The target is an endonuclease from the Bacteroidota/Chlorobiota group.

Target sequence: MKLQEGYHTYYIYIITNKSKTVLYTGVTNSLKTRLHQHSENCITGKITFASRYKVEFLLYYEKFTWIQEAISREKEIKGWRRDKKMELIKTINPDLDFLNYLFV

Starting binder sequence: MIAYLRRLLPALERLARNPFFKPEARLMQRAVRRLIARGGKAKSLPVPPAVRSRKGPDAEVFAALARGKGGYYPYEIALERLEQ

This is the structural model for those sequences.
């Protein structure tokens, strides 16, 4: 029968640096793997936007079963100013906790 | 209000046993516990991350909570569904 409903998950996410001064928005099919990659890049010193600003801490995410919806949402959020992104984050994470522990 | 929040914690523990919803359930449990610790005084109740899934009654609980934007009525609806 249809097996894709339980096996296809896509995430949009917003990560930050420790001081919460930089925000990075992304999309992935595995938030656990992606957060590990961001942490690895910060440790190894690879030259990426995230590693340059030590951006590895999760503040926000949304789940999707359709990749096109996730891509569309990520593009929308990327266009927002910081204060609008922070408003969105605070709807689910008002204390601005780092949420990486949810994906270990 | 606190009694209502206390009922929600075991319901969220049942949801946390579903691996697909475990992160959302754990985040909500943490938010609910903090609200209880603050005496249940809040202008709006915790809202889970959006889960845009077509799967079953568990998905409907999180969709209802997310649609409610921290209102009390969405929590009542979510609890009724969990207690069915």

All structures here are modelled, and all effects on binding are predicted from them rather than measured.

What does R34H, in the binder's second helix, do to the starting design?

Result: Predicted binding is far weaker, so the start remains the baseline. Binder R34 forms salt bridges with target D95 and D97, whereas the mutant cannot be placed reliably on the target. Histidine, shorter and mostly neutral, is probably a poor partner for these acids.

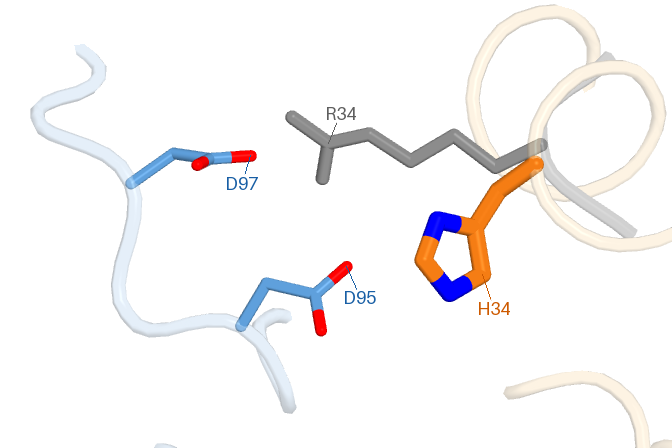
R34H overlaid on the earlier pose, with the old side chain gray, the new one orange and target D95 and D97 blue. The close-ups each come from a single predicted structure, whose polar contacts are dashed; some don't hold up in repeat predictions, and the text doesn't count them.

How does Y4I, in the binder's first helix, fare?

Result: Predicted binding is improved, and Y4I joins the baseline. Neither tyrosine nor isoleucine touches the target consistently, so the contacts do not explain the gain.

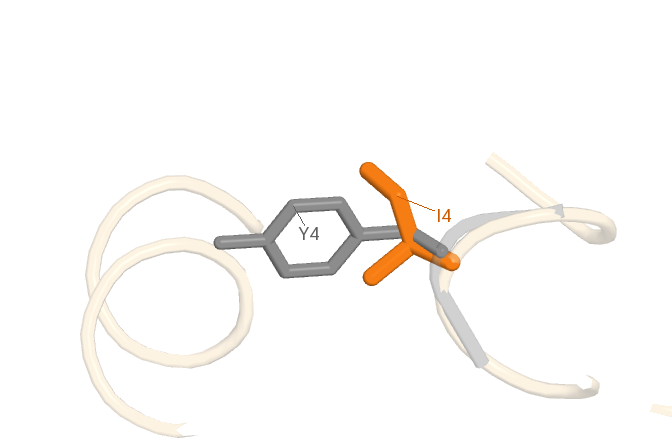
Y4I, with no target residue near enough to draw.

What about V61F, in the binder's third helix?

Result: This mutant scores above the baseline and replaces it. Neither side chain has a lasting target contact. Elsewhere, binder R26 gains a hydrogen bond to the backbone of target Y101, while binder R30 gives up its hydrogen bond and packing there. The benefit is presumably indirect.

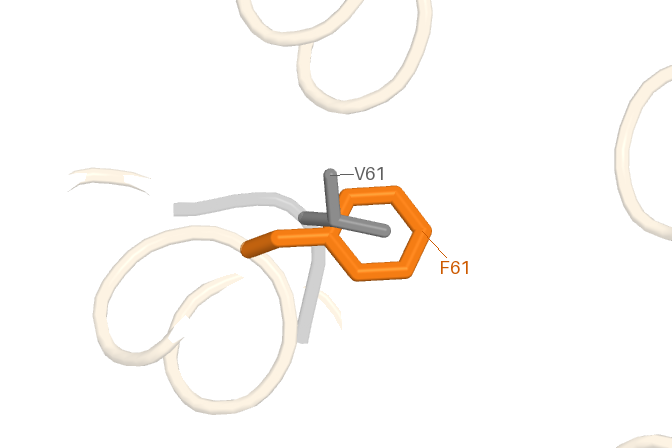
V61F, with no target residue within drawing range.

Suppose the second helix now takes E24L: what follows?

Result: Predicted binding is sharply reduced. Binder E24 lies against target Y61, hydrogen-bonds to it and forms a salt bridge with target K63. Leucine can make neither polar interaction, which may be why the mutant finds no convincing position on the target.

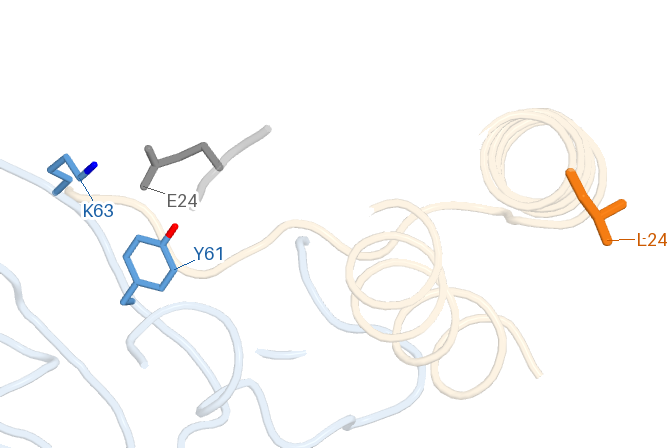
E24L overlaid on the earlier pose, beside target Y61 and K63.

How does R34H behave with Y4I+V61F in place?

Result: It again scores far below the baseline. Arginine rests against target D95 and pairs with both D95 and D97; with histidine, the binder's placement is uncertain. The two retained substitutions do not compensate.

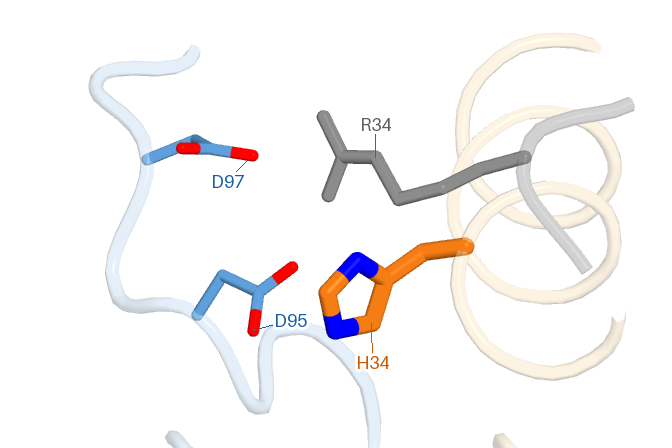
R34H beside target D95 and D97.

What happens with A50H, in the loop after the binder's second helix?

Result: Predicted binding is weaker. Histidine keeps alanine's packing against target E62 and its backbone hydrogen bond with target K63, but binder R26 loses its bond to target Y101. The larger ring may shift the binder a little.

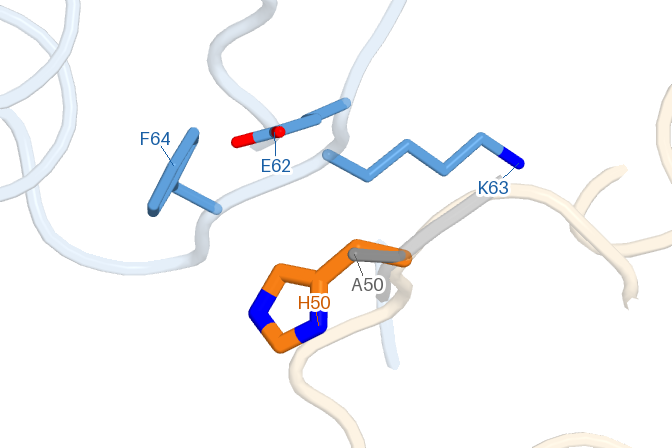
A50H with target E62, K63 and F64.

Where does P23I, early in the second helix, rank?

Result: It underperforms the baseline in silico. Proline touches target F103, and isoleucine reaches target Y61 and L102 too. Binder R30 and S53 also gain packing, but binder F20 leaves target T9 and the R26 hydrogen bond disappears. Extra hydrophobic contact need not mean a better overall fit.

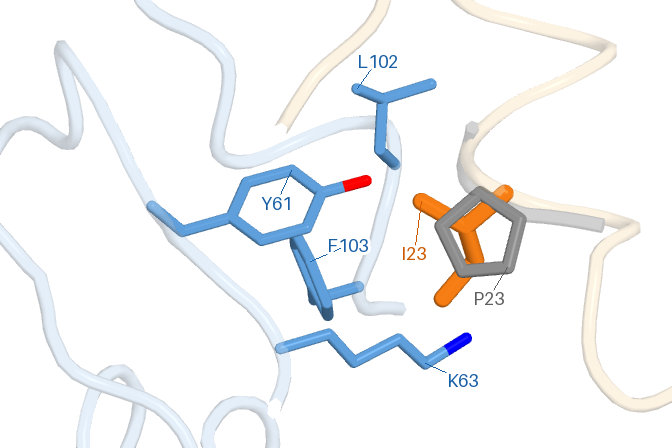
P23I among target Y61, K63, L102 and F103.

What would you expect from the loop substitution S53I?

Result: Predicted binding is reduced. Serine only grazes target T65, while isoleucine settles against it. Binder R30 gains contact with target Y101, and binder F20 loses target T9. A hydrophobic side chain may be ill suited so near the target's acidic E69.

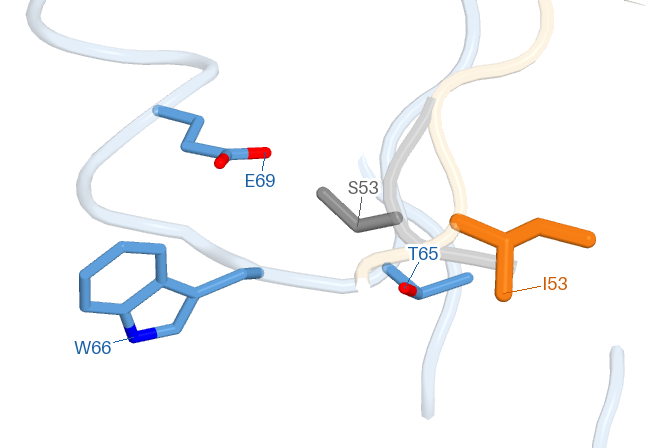
S53I near target T65, W66 and E69.

How does F20G, in the loop before the second helix, compare?

Result: Predicted binding is essentially unchanged, and the baseline keeps F20. Removing the ring ends its packing against target T9 and K63, but glycine preserves the hydrogen bond from the binder's backbone to K63. The ring appears dispensable.

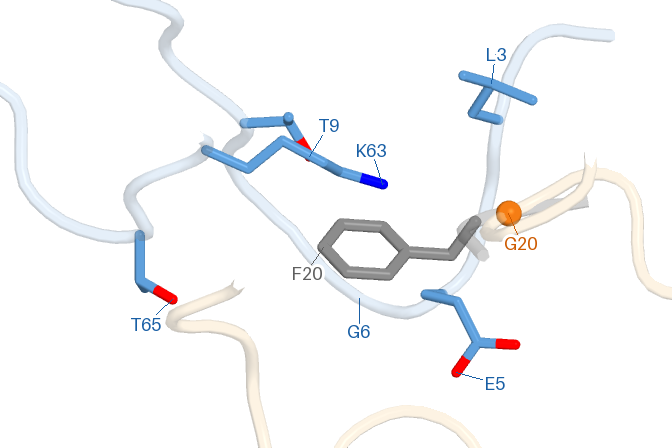
F20G with target L3, E5, G6, T9, K63 and T65.

And R52Y, in the loop following that helix?

Result: The mutant is inferior by the score. Tyrosine retains backbone bonds with target K63 and T65 and contact with F64, but replaces the salt bridge to target E62 with packing. Binder L27 gains target L99, and binder R30 takes over from R26 at target Y101. Either the local change or this rearrangement could be responsible.

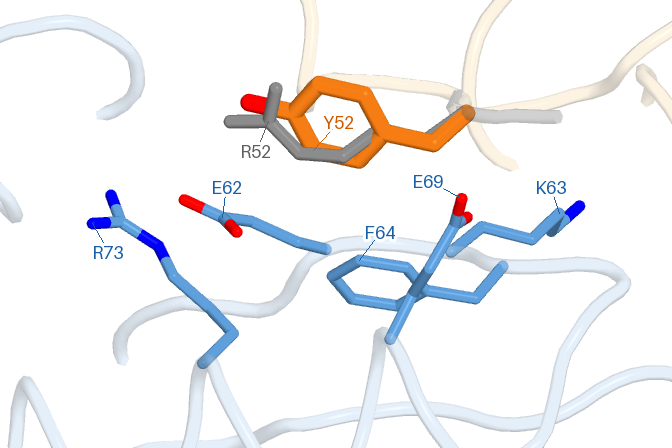
R52Y with target E62, K63, F64, E69 and R73.

What comes of N18H, in the loop after the first helix?

Result: It scores below the baseline. Neither residue holds a contact with the target. Binder F20 moves from target T9 to L3, and binder S53 gains packing and a hydrogen bond with target T65, none of which clearly explains the drop.

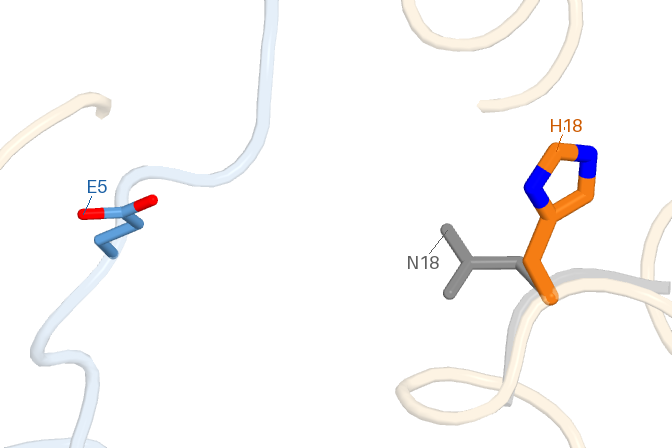
N18H near target E5.

What does E24D do in the second helix?

Result: Predicted binding is much weaker. Aspartate still hydrogen-bonds to target Y61 and pairs with K63, but no longer packs against Y61. Binder L27 gains target I92 and L99, while binder R26 loses its bond. Charge alone seems insufficient here; glutamate's extra length probably matters too.

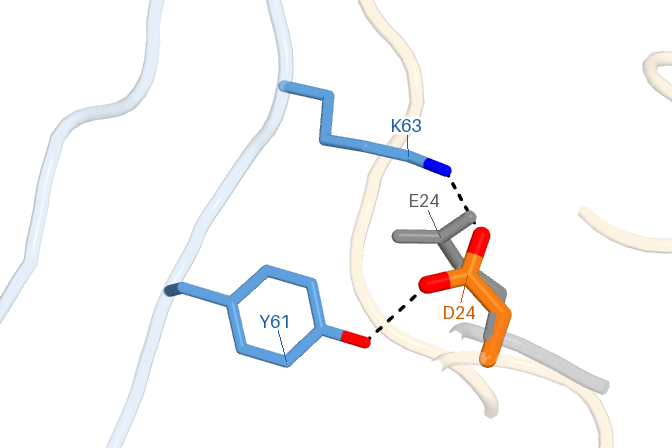
E24D beside target Y61 and K63.

How does R30V+S53K+R54K, spanning the second helix and the next loop, perform?

Result: The combination underperforms in silico. Binder K53 gains packing with target W66 and E69 and a salt bridge to E69, while binder positions 30 and 54 stay at the fringe of the interface. The bond from binder R26 to target Y101 is lost. No single substitution can be blamed.

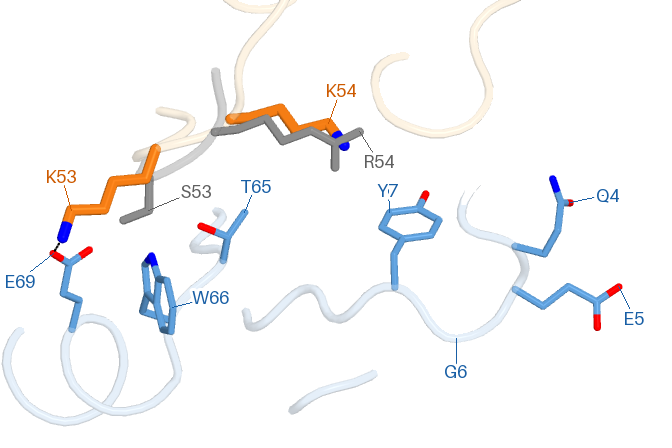
S53K+R54K with target residues including Y7, T65, W66 and E69.

What is the effect of R34E, in the second helix?

Result: Predicted binding is greatly reduced. The salt bridges from this position to target D95 and D97 vanish, as does the one from binder R38 to D95. Glutamate is probably repelled; together with R34H, this suggests that the patch needs a long, positive side chain.

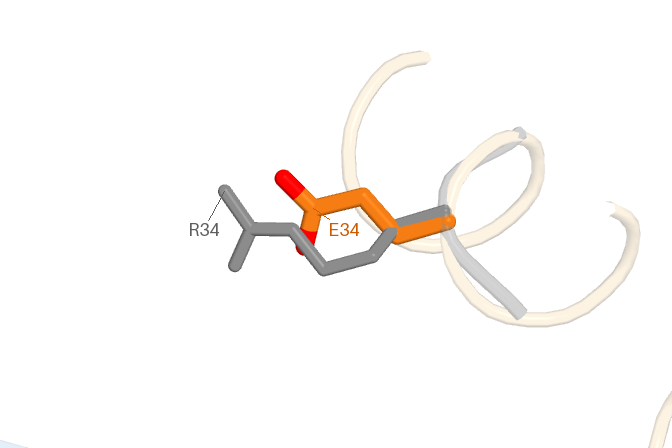
R34E, with the old binder overlaid on the new pose and no target residue near enough to draw.

Where does P23L+A50E+R52Y, altering the second helix and the following loop, land?

Result: It scores far below the baseline. Binder L23 adds target L102 to its contact with F103, E50 stops packing against target E62, and Y52 lacks arginine's salt bridge to that residue. Binder R30 again replaces R26 at target Y101. An acid beside E62 may add to the cost already seen with R52Y, but its share is not isolated.

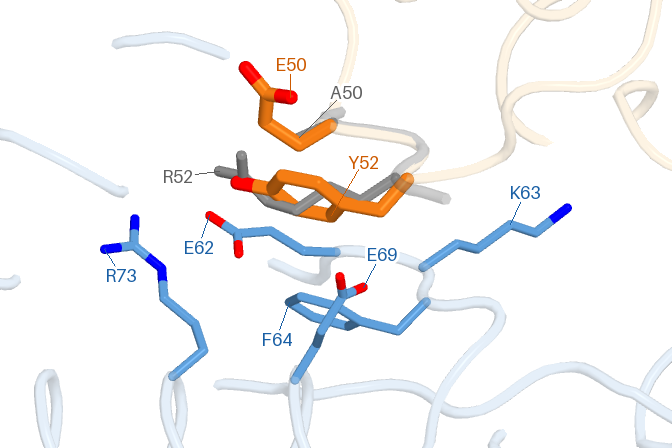
A50E+R52Y with target E62, K63, F64, E69 and R73.

What about L35R+A50P+R54P, in the same helix and loop?

Result: Predicted binding is stronger, and all three substitutions enter the baseline. Binder position 35 stays off the target, P50 keeps alanine's contacts with target E62 and K63, and P54 merely brushes target H8. Binder F21 now meets target H8 and K63, V51 moves from target K63 to H8, and F20 stops packing against target T9 and K63. The prolines may stiffen the loop in a useful shape, though the credit belongs to the set.

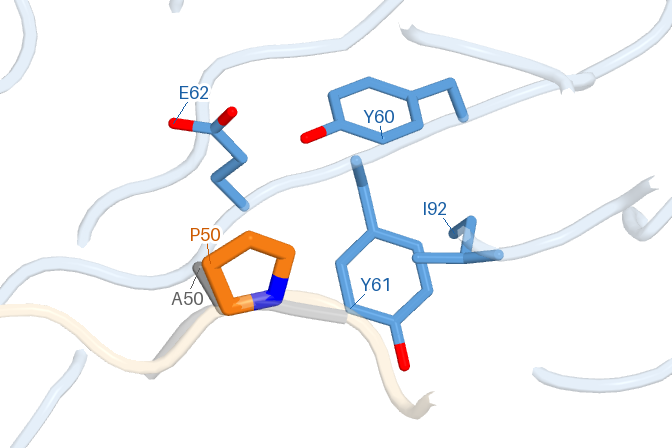
A50P with target Y60, Y61, E62 and I92.

What follows from F20V+E24R+R30I, in and just before the second helix?

Result: The mutant is far inferior by the score. The binder sits differently, and none of the new residues engages the target consistently. Arginine in place of the glutamate that pairs with target K63 is a plausible cause, given E24L and E24D, but the other substitutions may contribute.

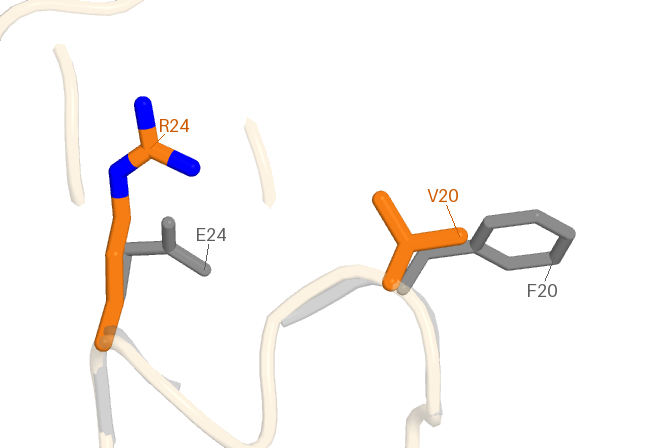
F20V+E24R, with the old binder overlaid on the new pose and no target residue in range.

How does the loop substitution V47L turn out?

Result: Predicted binding is reduced. Valine skims target T91 and I92, whereas leucine packs against T91. Binder F21 and V51 lose target H8, and binder R26 loses its bond to target Y101, so the added bulk may nudge the binder out of position.

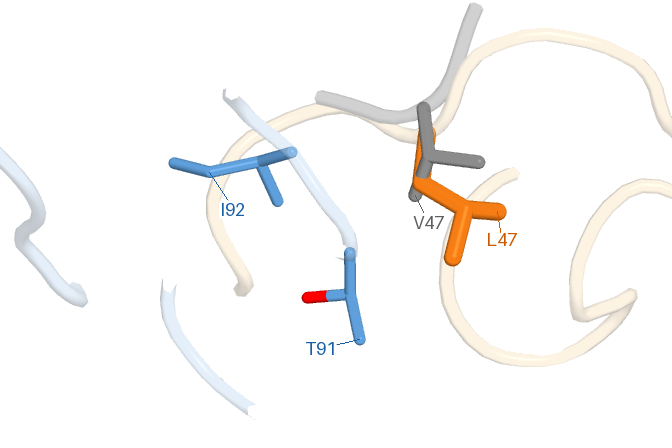
V47L beside target T91 and I92.

What does R52E, further along that loop, do?

Result: Predicted binding is about unchanged, and R52 stays. Glutamate keeps the backbone bond with target K63 and the contact with F64, and adds backbone bonding with T65. Binder F21, V51 and S53 lose target H8, with V51 returning to target K63. Losing the salt bridge to target E62 may be offset by removing a positive charge near target R73. That hints that R52Y suffers from more than lost charge.

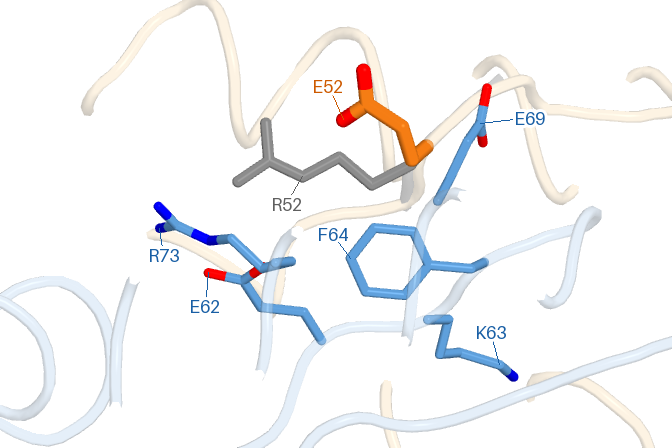
R52E with target E62, K63, F64, E69 and R73.

The best design overall carries Y4I+L35R+A50P+R54P+V61F. It scores far above the start, and its interface is predicted with confidence.

Final binder sequence: MIAILRRLLPALERLARNPFFKPEARLMQRAVRRRIARGGKAKSLPVPPPVRSPKGPDAEFFAALARGKGGYYPYEIALERLEQ

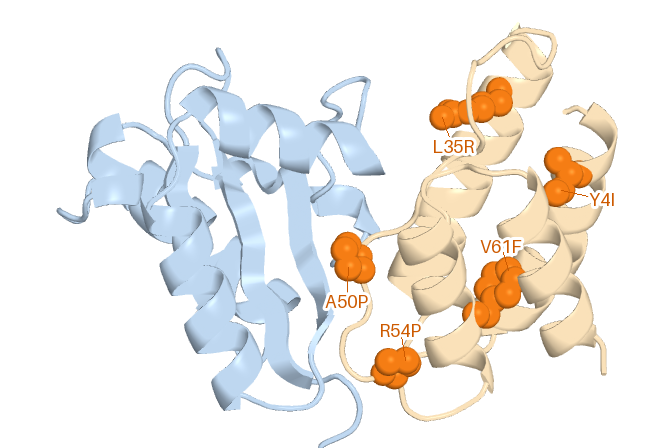
The final complex, with the target pale blue, the binder pale orange and side chains that differ from the start as orange spheres.

What, then, does this target want from a binder? Above all, the predictions favor two charged anchors on the second helix: glutamate at 24, reaching target Y61 and K63, and arginine at 34, pairing with target D95 and D97, with binder R38 also at D95. Along that helix, binder P23 and L27 meet target F103 and L102, and binder R26 bonds to the backbone of target Y101, a link missing from many lower-scoring mutants.

In the following loop, the predictions favor backbone hydrogen bonds to target K63 and T65, with compact side chains: valine at 47, alanine or proline at 50 and serine at 53. Binder position 52 tolerates arginine or glutamate, and position 20 can do without its ring. Binder I4 and F61 are favored for reasons the contacts leave open. The changes to avoid are shortening or neutralizing either anchor, reversing its charge, and placing isoleucine at 23 or 53, leucine at 47, histidine at 18 or 50, or tyrosine at 52, even where new contacts appear.